The starting design was an 83-residue minibinder that laid its first two helices, and the loop between them, against citrate lyase holo-[acyl-carrier protein] synthase from Sphaerochaeta. All structures and binding outcomes described here were computed, not measured.

Target sequence: MATLEEILQAREDRCAMQTSLIEKHMSPLVSCTMNIPGPHKNSDLIQACFDKAMEAFVQRNQGVLEEVLEQQKETGPERYFIVLGGTNLYALKRRLAFFEQVFPIGRWLDLDLKDSDGIAITRKDITLEQRRCLLCNRPAKECARSERHSLEDLLALTEKELVLFLKKM

Starting binder sequence: QSILEELEDDFTFLIEGFLDYDNFDDASVDFLVRFILGVAPGHAEEVAERFLELLEEESSDSEESREFARRFRERFRARLEAQ

This is the structural model for those sequences.
Amino acid sequence: MATLEEILQAREDRCAMQTSLIEKHMSPLVSCTMNIPGPHKNSDLIQACFDKAMEAFVQRNQGVLEEVLEQQKETGPERYFIVLGGTNLYALKRRLAFFEQVFPIGRWLDLDLKDSDGIAITRKDITLEQRRCLLCNRPAKECARSERHSLEDLLALTEKELVLFLKKM
Amino acid sequence: QSILEELEDDFTFLIEGFLDYDNFDDASVDFLVRFILGVAPGHAEEVAERFLELLEEESSDSEESREFARRFRERFRARLEAQ
């Protein structure tokens, strides 16, 4: 179980890791993590789902992405890919957002893109709306800020959908 | 150059995902309506029709894709009328 402080520190550590990898490889970077509600950010279920999602992700991005780092942490699984030359980064960002949309557990994935200067390419940059809440169709940030849903409801949905995903895969 | 040409590969990617993962749900309808309205203001109807042409071609006009198209048209029109 991760404390709020550990979760926040993990975000800072990921940002530092991204900067380091971008500088080392002189390349844009894709960072893959999961958005799991509550303090249990990793488990055998979560790791298995992430591994299956990454298998599909890698297959659909052959020739575009090359993996450079994998980390398994209590704060969540992490995989990092450099972007091979000649790739249109806005087109890549659209493909990342589309994968989050179409993949069965895509709503629990966070596929981030930064350019070679370390600047995030965001959904706004490609004219996509904010991510939507898991339980209602409100923007996720607005829904979370209003505390519309209990943590228990979010966790129940998450467990149900992740278990179903593994059974079908 | 044209927004239509830039988006055709993206639509093919989305449609292949809908087919591969059997993801013809209402959330995907809503996502696509919002995406097209956002990316092509002033040309959204042309872009929407191109998406629907590609969906028909790629899905071999399956029953699931026809129902998805029907729901898409209904919600797309409703969003346009509401502005």

Binder residues Phe13, Leu14, Phe31 and Phe35 gathered around the target's Phe98, while Phe18 and Tyr21 rested on the target's Val102. Polar contacts bordered this hydrophobic patch. The binder's Asp10 and Arg34 formed salt bridges with target Arg94 and Glu129, respectively, and its Asn23 hydrogen-bonded to the target backbone at Gln101 and Val102.

Each binder mutant was compared with the reference, the best design up to that point, and its substitutions were carried forward only if it ranked higher.

## Mutant 1: position 21

The substitution p.Tyr21Met replaced a helix 1 ring that lay against target Val102, Phe103 and Pro104. It probably left the binder holding the target less tightly, according to the prediction, and was dropped. Methionine no longer reached Val102, and binder Asn23 and Ser28 lost their hydrogen bonds to target Gln101. The broad, rigid ring may have steadied this whole edge.

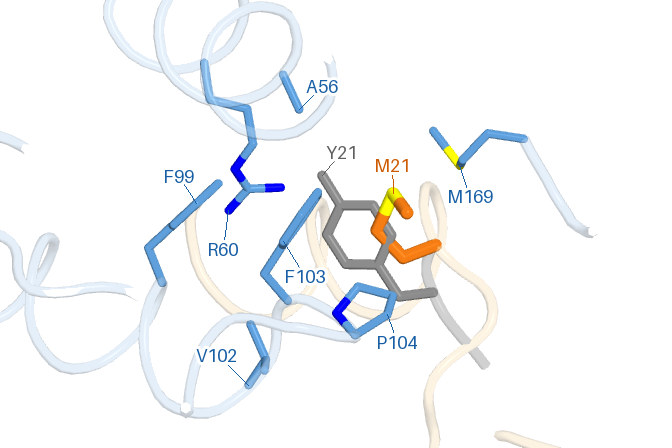
The p.Tyr21Met site near target Val102, Phe103 and Pro104, with the old side chain gray, the new one orange and target residues blue. Only one of the repeated predictions is pictured each time, with dashes for its possible hydrogen bonds; the text counts only contacts that most of the models share.

## Mutant 2: positions 14 and 31

In p.Leu14Val/p.Phe31Tyr, both original residues touched target Phe98, and the phenylalanine also met target Gln101 and Leu128. With this pair, the complex was predicted to be less stable. Both replacements kept the same partners; elsewhere, binder Asp20 gained a salt bridge to target Arg60 and binder Asn23 lost its bond to Gln101. These contacts did not clearly explain the decline.

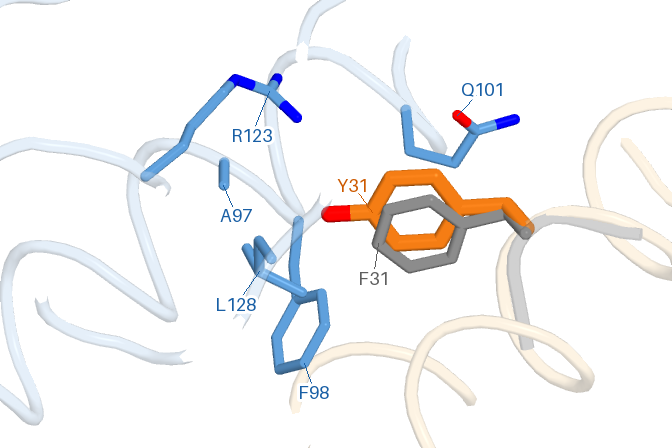
The p.Phe31Tyr substitution beside target Phe98, Gln101 and Leu128.

## Mutant 3: positions 10 and 74

The pair p.Asp10Ser/p.Glu74Ala removed an aspartate that touched target Arg94 and Phe98, and a helix 4 glutamate with no lasting target contact. Relative to the reference, it raised predicted affinity, and both substitutions were kept. Ser10 exchanged the salt bridge to Arg94 for a hydrogen bond, and binder Leu14 reached target Val102. A smaller polar residue may have let helix 1 settle better, although neither substitution was tested alone.

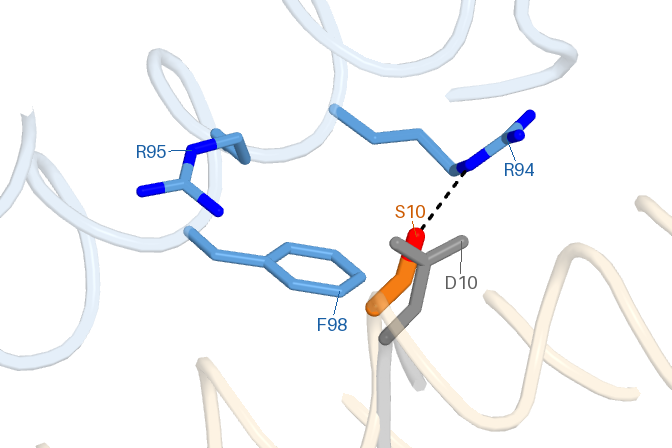
The p.Asp10Ser substitution with target Arg94, Arg95 and Phe98.

## Mutant 4: position 17

With p.Gly17Leu, a side chain appeared where helix 1 had only grazed target Arg60 and Val102. The binder was expected to grip more tightly, and this mutant became the reference. Leucine nestled among target Arg60, Phe98, Phe99 and Val102, while Arg60 gained a salt bridge from binder Asp20 and a hydrogen bond from binder Tyr21. Filling a largely nonpolar gap likely outweighed the contacts lost by binder Ser10 and Phe13. Leucine also favors a helix more than glycine does.

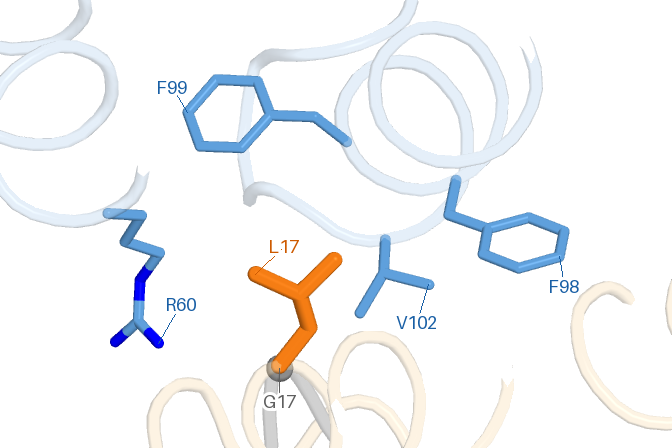
The p.Gly17Leu substitution among target Arg60, Phe98, Phe99 and Val102.

## Mutant 5: positions 7 and 28

The pair p.Leu7Gly/p.Ser28His changed a leucine resting on target Arg94 and a helix 2 serine at the fringe of target Gln101. The modelled complex was far less stable. Glycine lost hold of Arg94, whereas histidine bonded to the Gln101 backbone and leaned on target Val102. Lost packing and a more flexible helix 1 were plausible causes, but a cost from the bulky histidine could not be excluded.

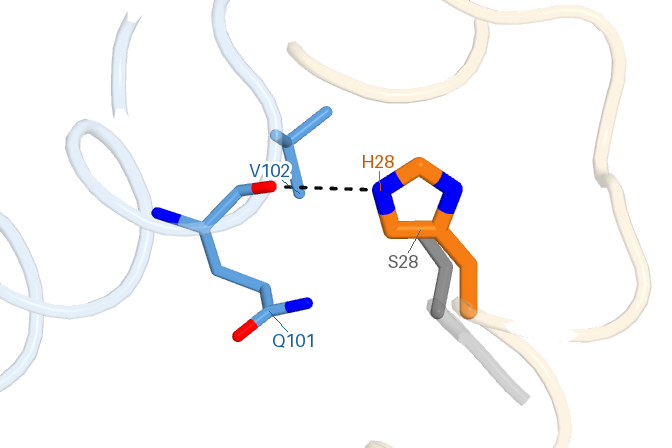
The p.Ser28His substitution next to target Gln101 and Val102.

## Mutant 6: positions 7 and 31

In p.Leu7Met/p.Phe31Leu, the same leucine was replaced along with the ring that spanned target Phe98, Gln101 and Leu128. Predicted affinity stayed near baseline, and the reference stood. Methionine preserved the contact with target Arg94, but binder positions 13, 31 and 35 all lost Phe98. New polar links, from binder Asp9 to target Arg95 and binder Ser28 to Gln101, may have compensated.

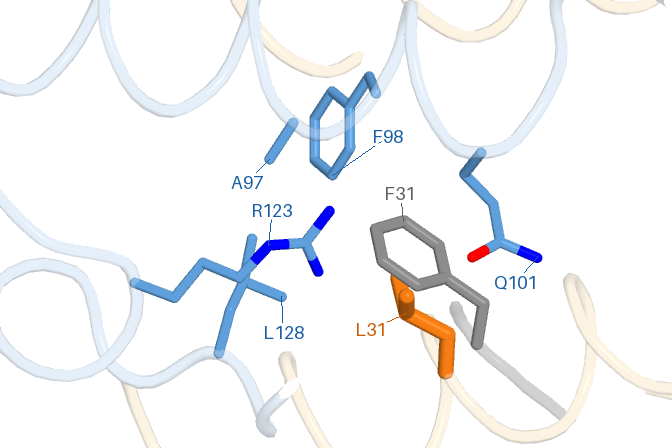
The p.Phe31Leu substitution facing target Phe98, Gln101 and Leu128.

## Mutant 7: position 13

The substitution p.Phe13Asp put a carboxylate in place of a ring that contacted target Arg60, Arg95 and Phe98. It left predicted binding about as tight as before. Aspartate retained only Arg95, now with a salt bridge, and binder Tyr21 let go of Arg60. On this arginine-rich surface, charge pairing apparently made up for lost packing.

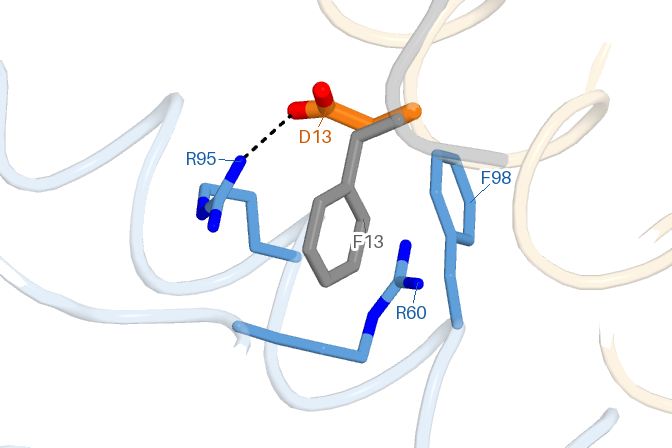
The p.Phe13Asp substitution with target Arg60, Arg95 and Phe98.

## Mutant 8: positions 7 and 14

Two helix 1 leucines, lying on target Arg94 and Phe98 respectively, were exchanged in p.Leu7Gln/p.Leu14Met. The resulting complex was computed to be much less stable. Glutamine scarcely reached Arg94, methionine kept Phe98 and added target Val102, and binder Tyr21 disengaged from target Arg60. Taken with the glycine and methionine variants, this suggested that position 7 needed a sizable nonpolar chain against the arginine's aliphatic stem, though each variant carried another substitution.

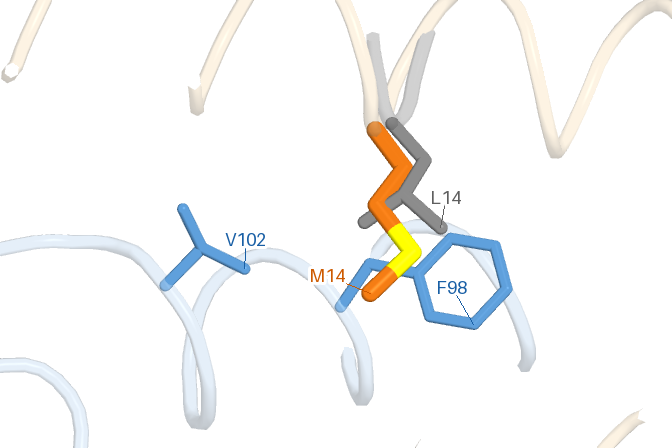
The p.Leu14Met substitution beside target Phe98 and Val102.

## Mutant 9: positions 31 and 35

The pair p.Phe31Tyr/p.Phe35Leu altered two helix 2 rings that shared target Phe98 and Leu128. Against the reference, it lowered predicted affinity. Tyr31 held only Phe98, and Leu35 had no persistent partner, so neither covered Leu128. Leucine was perhaps too short to stand in for the ring, although tyrosine at 31 had also been part of an earlier decline.

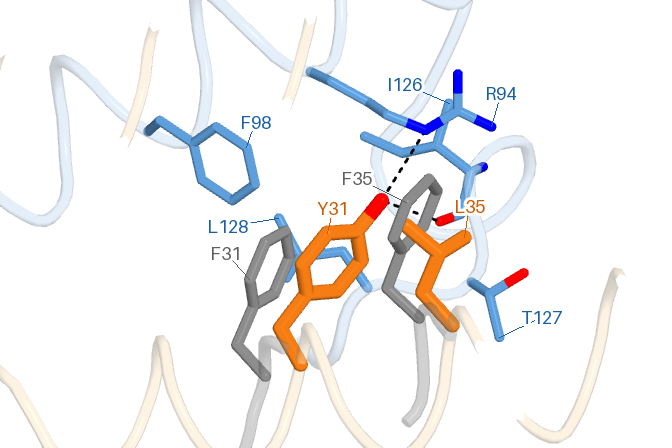
The p.Phe31Tyr/p.Phe35Leu pair near target Arg94, Phe98 and Leu128, with the old binder superimposed on the new pose.

## Mutant 10: positions 18 and 38

In p.Phe18Leu/p.Gly38Asn, the original ring sat on target Val102, and the helix 2 glycine just brushed target Thr127. The binder was predicted to hold about as tightly, so neither substitution was retained. Leucine still touched Val102, and asparagine hydrogen-bonded to target Glu129. Either both changes mattered little, or a gain at one site offset a loss at the other.

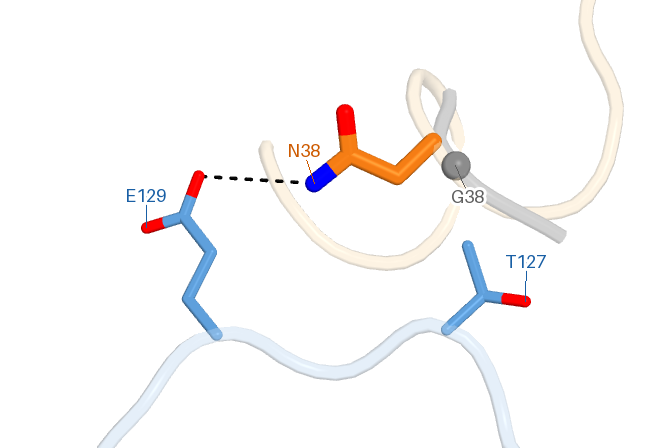
The p.Gly38Asn substitution with target Thr127 and Glu129.

## Mutant 11: positions 32 and 38

The pair p.Leu32Thr/p.Gly38Asn combined the same glycine replacement with that of a helix 2 leucine lacking any regular target contact. This complex was predicted to be more stable, and the mutant became the reference. Thr32 stayed off the target, Asn38 now lay against target Thr127, and binder Arg34 lost its packing on target Glu129 but kept the salt bridge. The asparagine may have extended the interface, or the threonine may have adjusted the helix indirectly.

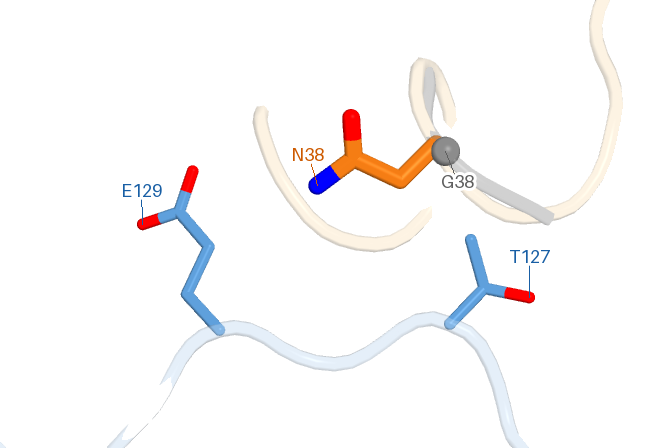
The p.Gly38Asn substitution in this mutant, alongside target Thr127 and Glu129.

## Mutant 12: positions 6 and 34

Two charges were reversed in p.Glu6Arg/p.Arg34Glu. The glutamate had skimmed target Arg94, and the arginine had paired with target Glu129 while lying near target Arg132. Computed affinity remained about level with the reference. Arg6 stayed peripheral, and Glu34 lost the salt bridge and faced the like charge of Glu129. Mixed attraction and repulsion at this edge probably left little net preference for either charge.

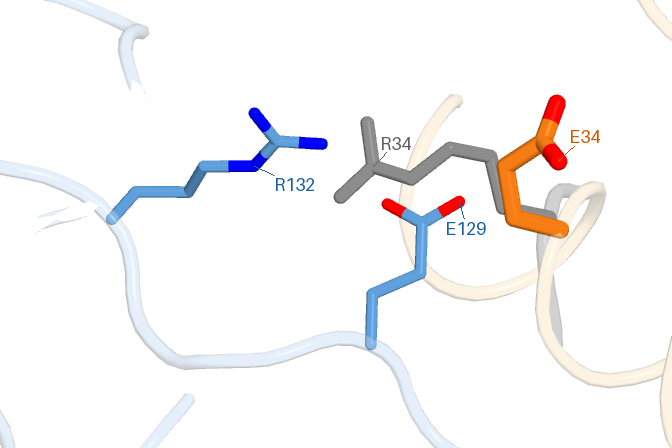
The p.Arg34Glu substitution near target Glu129 and Arg132.

## Mutant 13: positions 17 and 21

The pair p.Leu17Trp/p.Tyr21Ile replaced the leucine set among target Arg60, Phe98, Phe99 and Val102, and the tyrosine on target Phe103 and Pro104. It left the binder, by prediction, far more loosely bound. Tryptophan lost Phe98, and isoleucine traded Pro104 for Val102. The indole was likely too large for the space leucine had filled, and removing the tyrosine, already unfavorable in mutant 1, may have added to the cost.

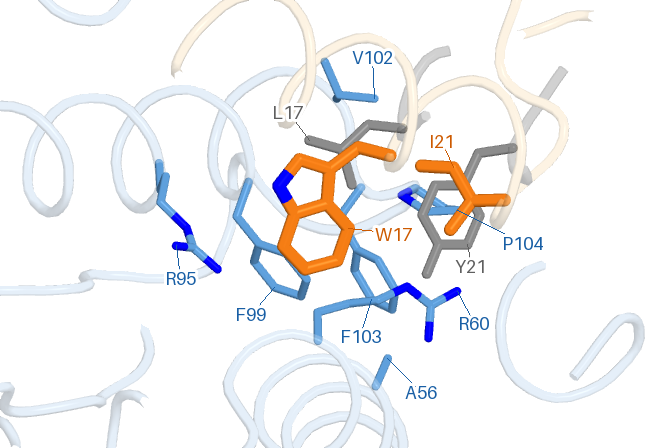
The p.Leu17Trp/p.Tyr21Ile pair with target Arg60, Phe99, Val102, Phe103 and Pro104.

## Mutant 14: positions 13 and 16

In p.Phe13Leu/p.Glu16Phe, the ring on target Arg60, Arg95 and Phe98 was changed together with a glutamate marginally touching Arg60. The complex was expected to be less stable. Leu13 lost Arg60, Phe16 made little contact, and binder Asn38 left target Thr127. Unlike aspartate, leucine offered no salt bridge in return for lost packing, which may explain the result, though the new phenylalanine could also have contributed.

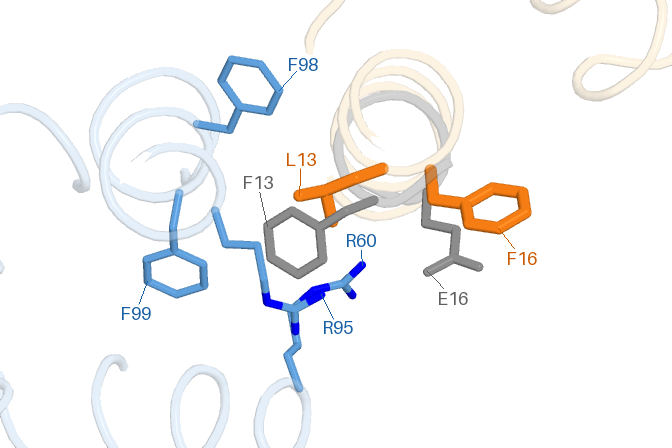
The p.Phe13Leu/p.Glu16Phe pair beside target Arg60, Arg95, Phe98 and Phe99.

## Mutant 15: position 16

The single substitution p.Glu16Arg reversed the charge of that same glutamate near target Arg60. It kept predicted affinity close to baseline. The arginine hardly met the target either, while binder Asp9 gained a salt bridge to target Arg95 and binder Asn38 slipped off target Thr127. Position 16 seemed too peripheral for its charge to matter much.

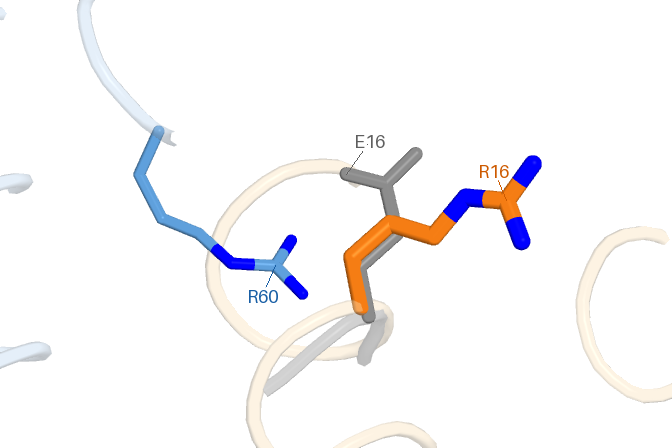
The p.Glu16Arg substitution next to target Arg60.

## Mutant 16: positions 28 and 39

The helix 2 pair p.Ser28Asn/p.Val39Ala changed a serine that by then had no stable target contact and a valine that grazed target Ile126 and Thr127. The binder was predicted to hold more tightly, and both substitutions were adopted. Asn28 hydrogen-bonded to target Gln101, while Ala39 remained marginal. The longer reach of the amide was the likeliest reason, although its effect was not isolated.

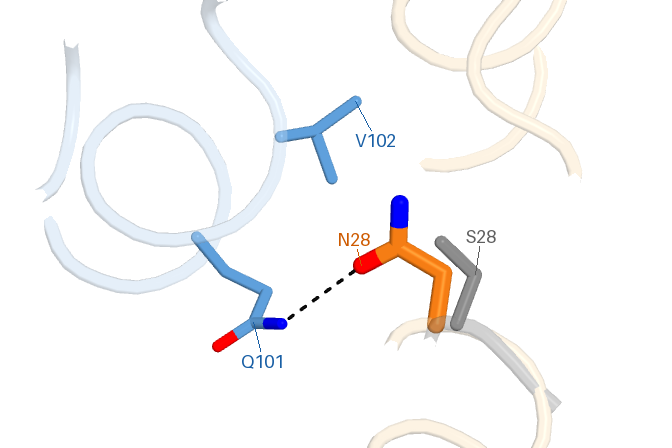
The p.Ser28Asn substitution with target Gln101 and Val102.

## Mutant 17: positions 10 and 13

In p.Ser10Arg/p.Phe13Tyr, the serine had bonded to target Arg94, and the ring had touched target Arg60, Arg95 and Phe98. The modelled complex was far less stable, and the reference stood. Arg10 brought a positive charge against Arg94, which lost its contact with binder Leu7, and Tyr13 no longer reached Arg60. Repulsion and crowding at Arg94 were plausible causes, with the tyrosine's share unresolved.

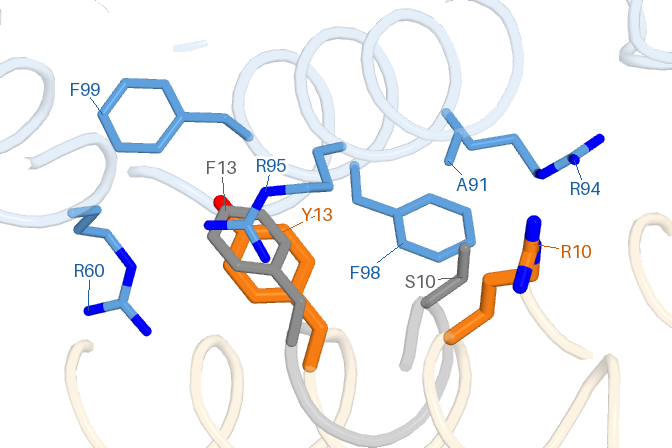
The p.Ser10Arg/p.Phe13Tyr pair among target Arg60, Arg94, Arg95 and Phe98.

## The final design and the target's preferences

The best design was mutant 16, which carried p.Asp10Ser/p.Gly17Leu/p.Ser28Asn/p.Leu32Thr/p.Gly38Asn/p.Val39Ala/p.Glu74Ala. It ranked far above the starting design, and its interface was predicted with confidence.

Final binder sequence: QSILEELEDSFTFLIELFLDYDNFDDANVDFTVRFILNAAPGHAEEVAERFLELLEEESSDSEESREFARRFRARFRARLEAQ

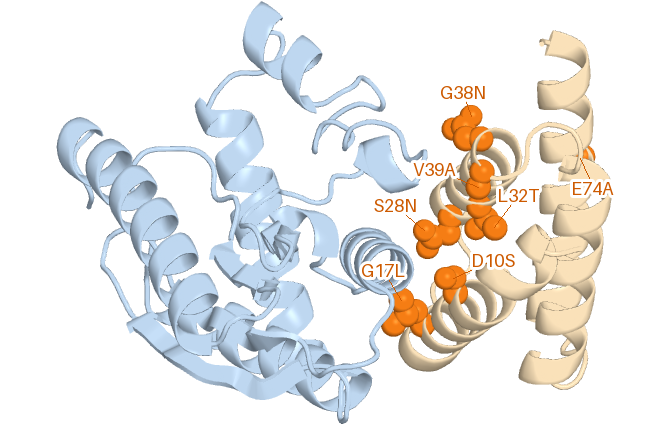
The final complex, with the target pale blue, the binder pale orange and side chains that differ from the start as orange spheres.

The predictions favored a hydrophobic center over target Phe98 and Val102, built from binder Phe13, Leu14, Leu17, Phe18, Phe31 and Phe35. Leucine at 17 was the only gain traced to a single substitution, and tyrosine outperformed methionine at 21. Position 13 tolerated an aspartate that paired with target Arg95.

Around that center, the favored binder offered target Arg94 a nonpolar chain at 7 and a small hydrogen-bonding residue at 10. It met target Arg60 with Asp20 and Tyr21, and reached target Gln101 and Thr127 with asparagines at 28 and 38. Charge reversals at binder positions 6, 16 and 34 made little difference.

On the less certain evidence of paired substitutions, the predictions argued most strongly against glycine or glutamine at 7, arginine at 10 and tryptophan at 17, and also against tyrosine at 31 and removal of the ring at 35.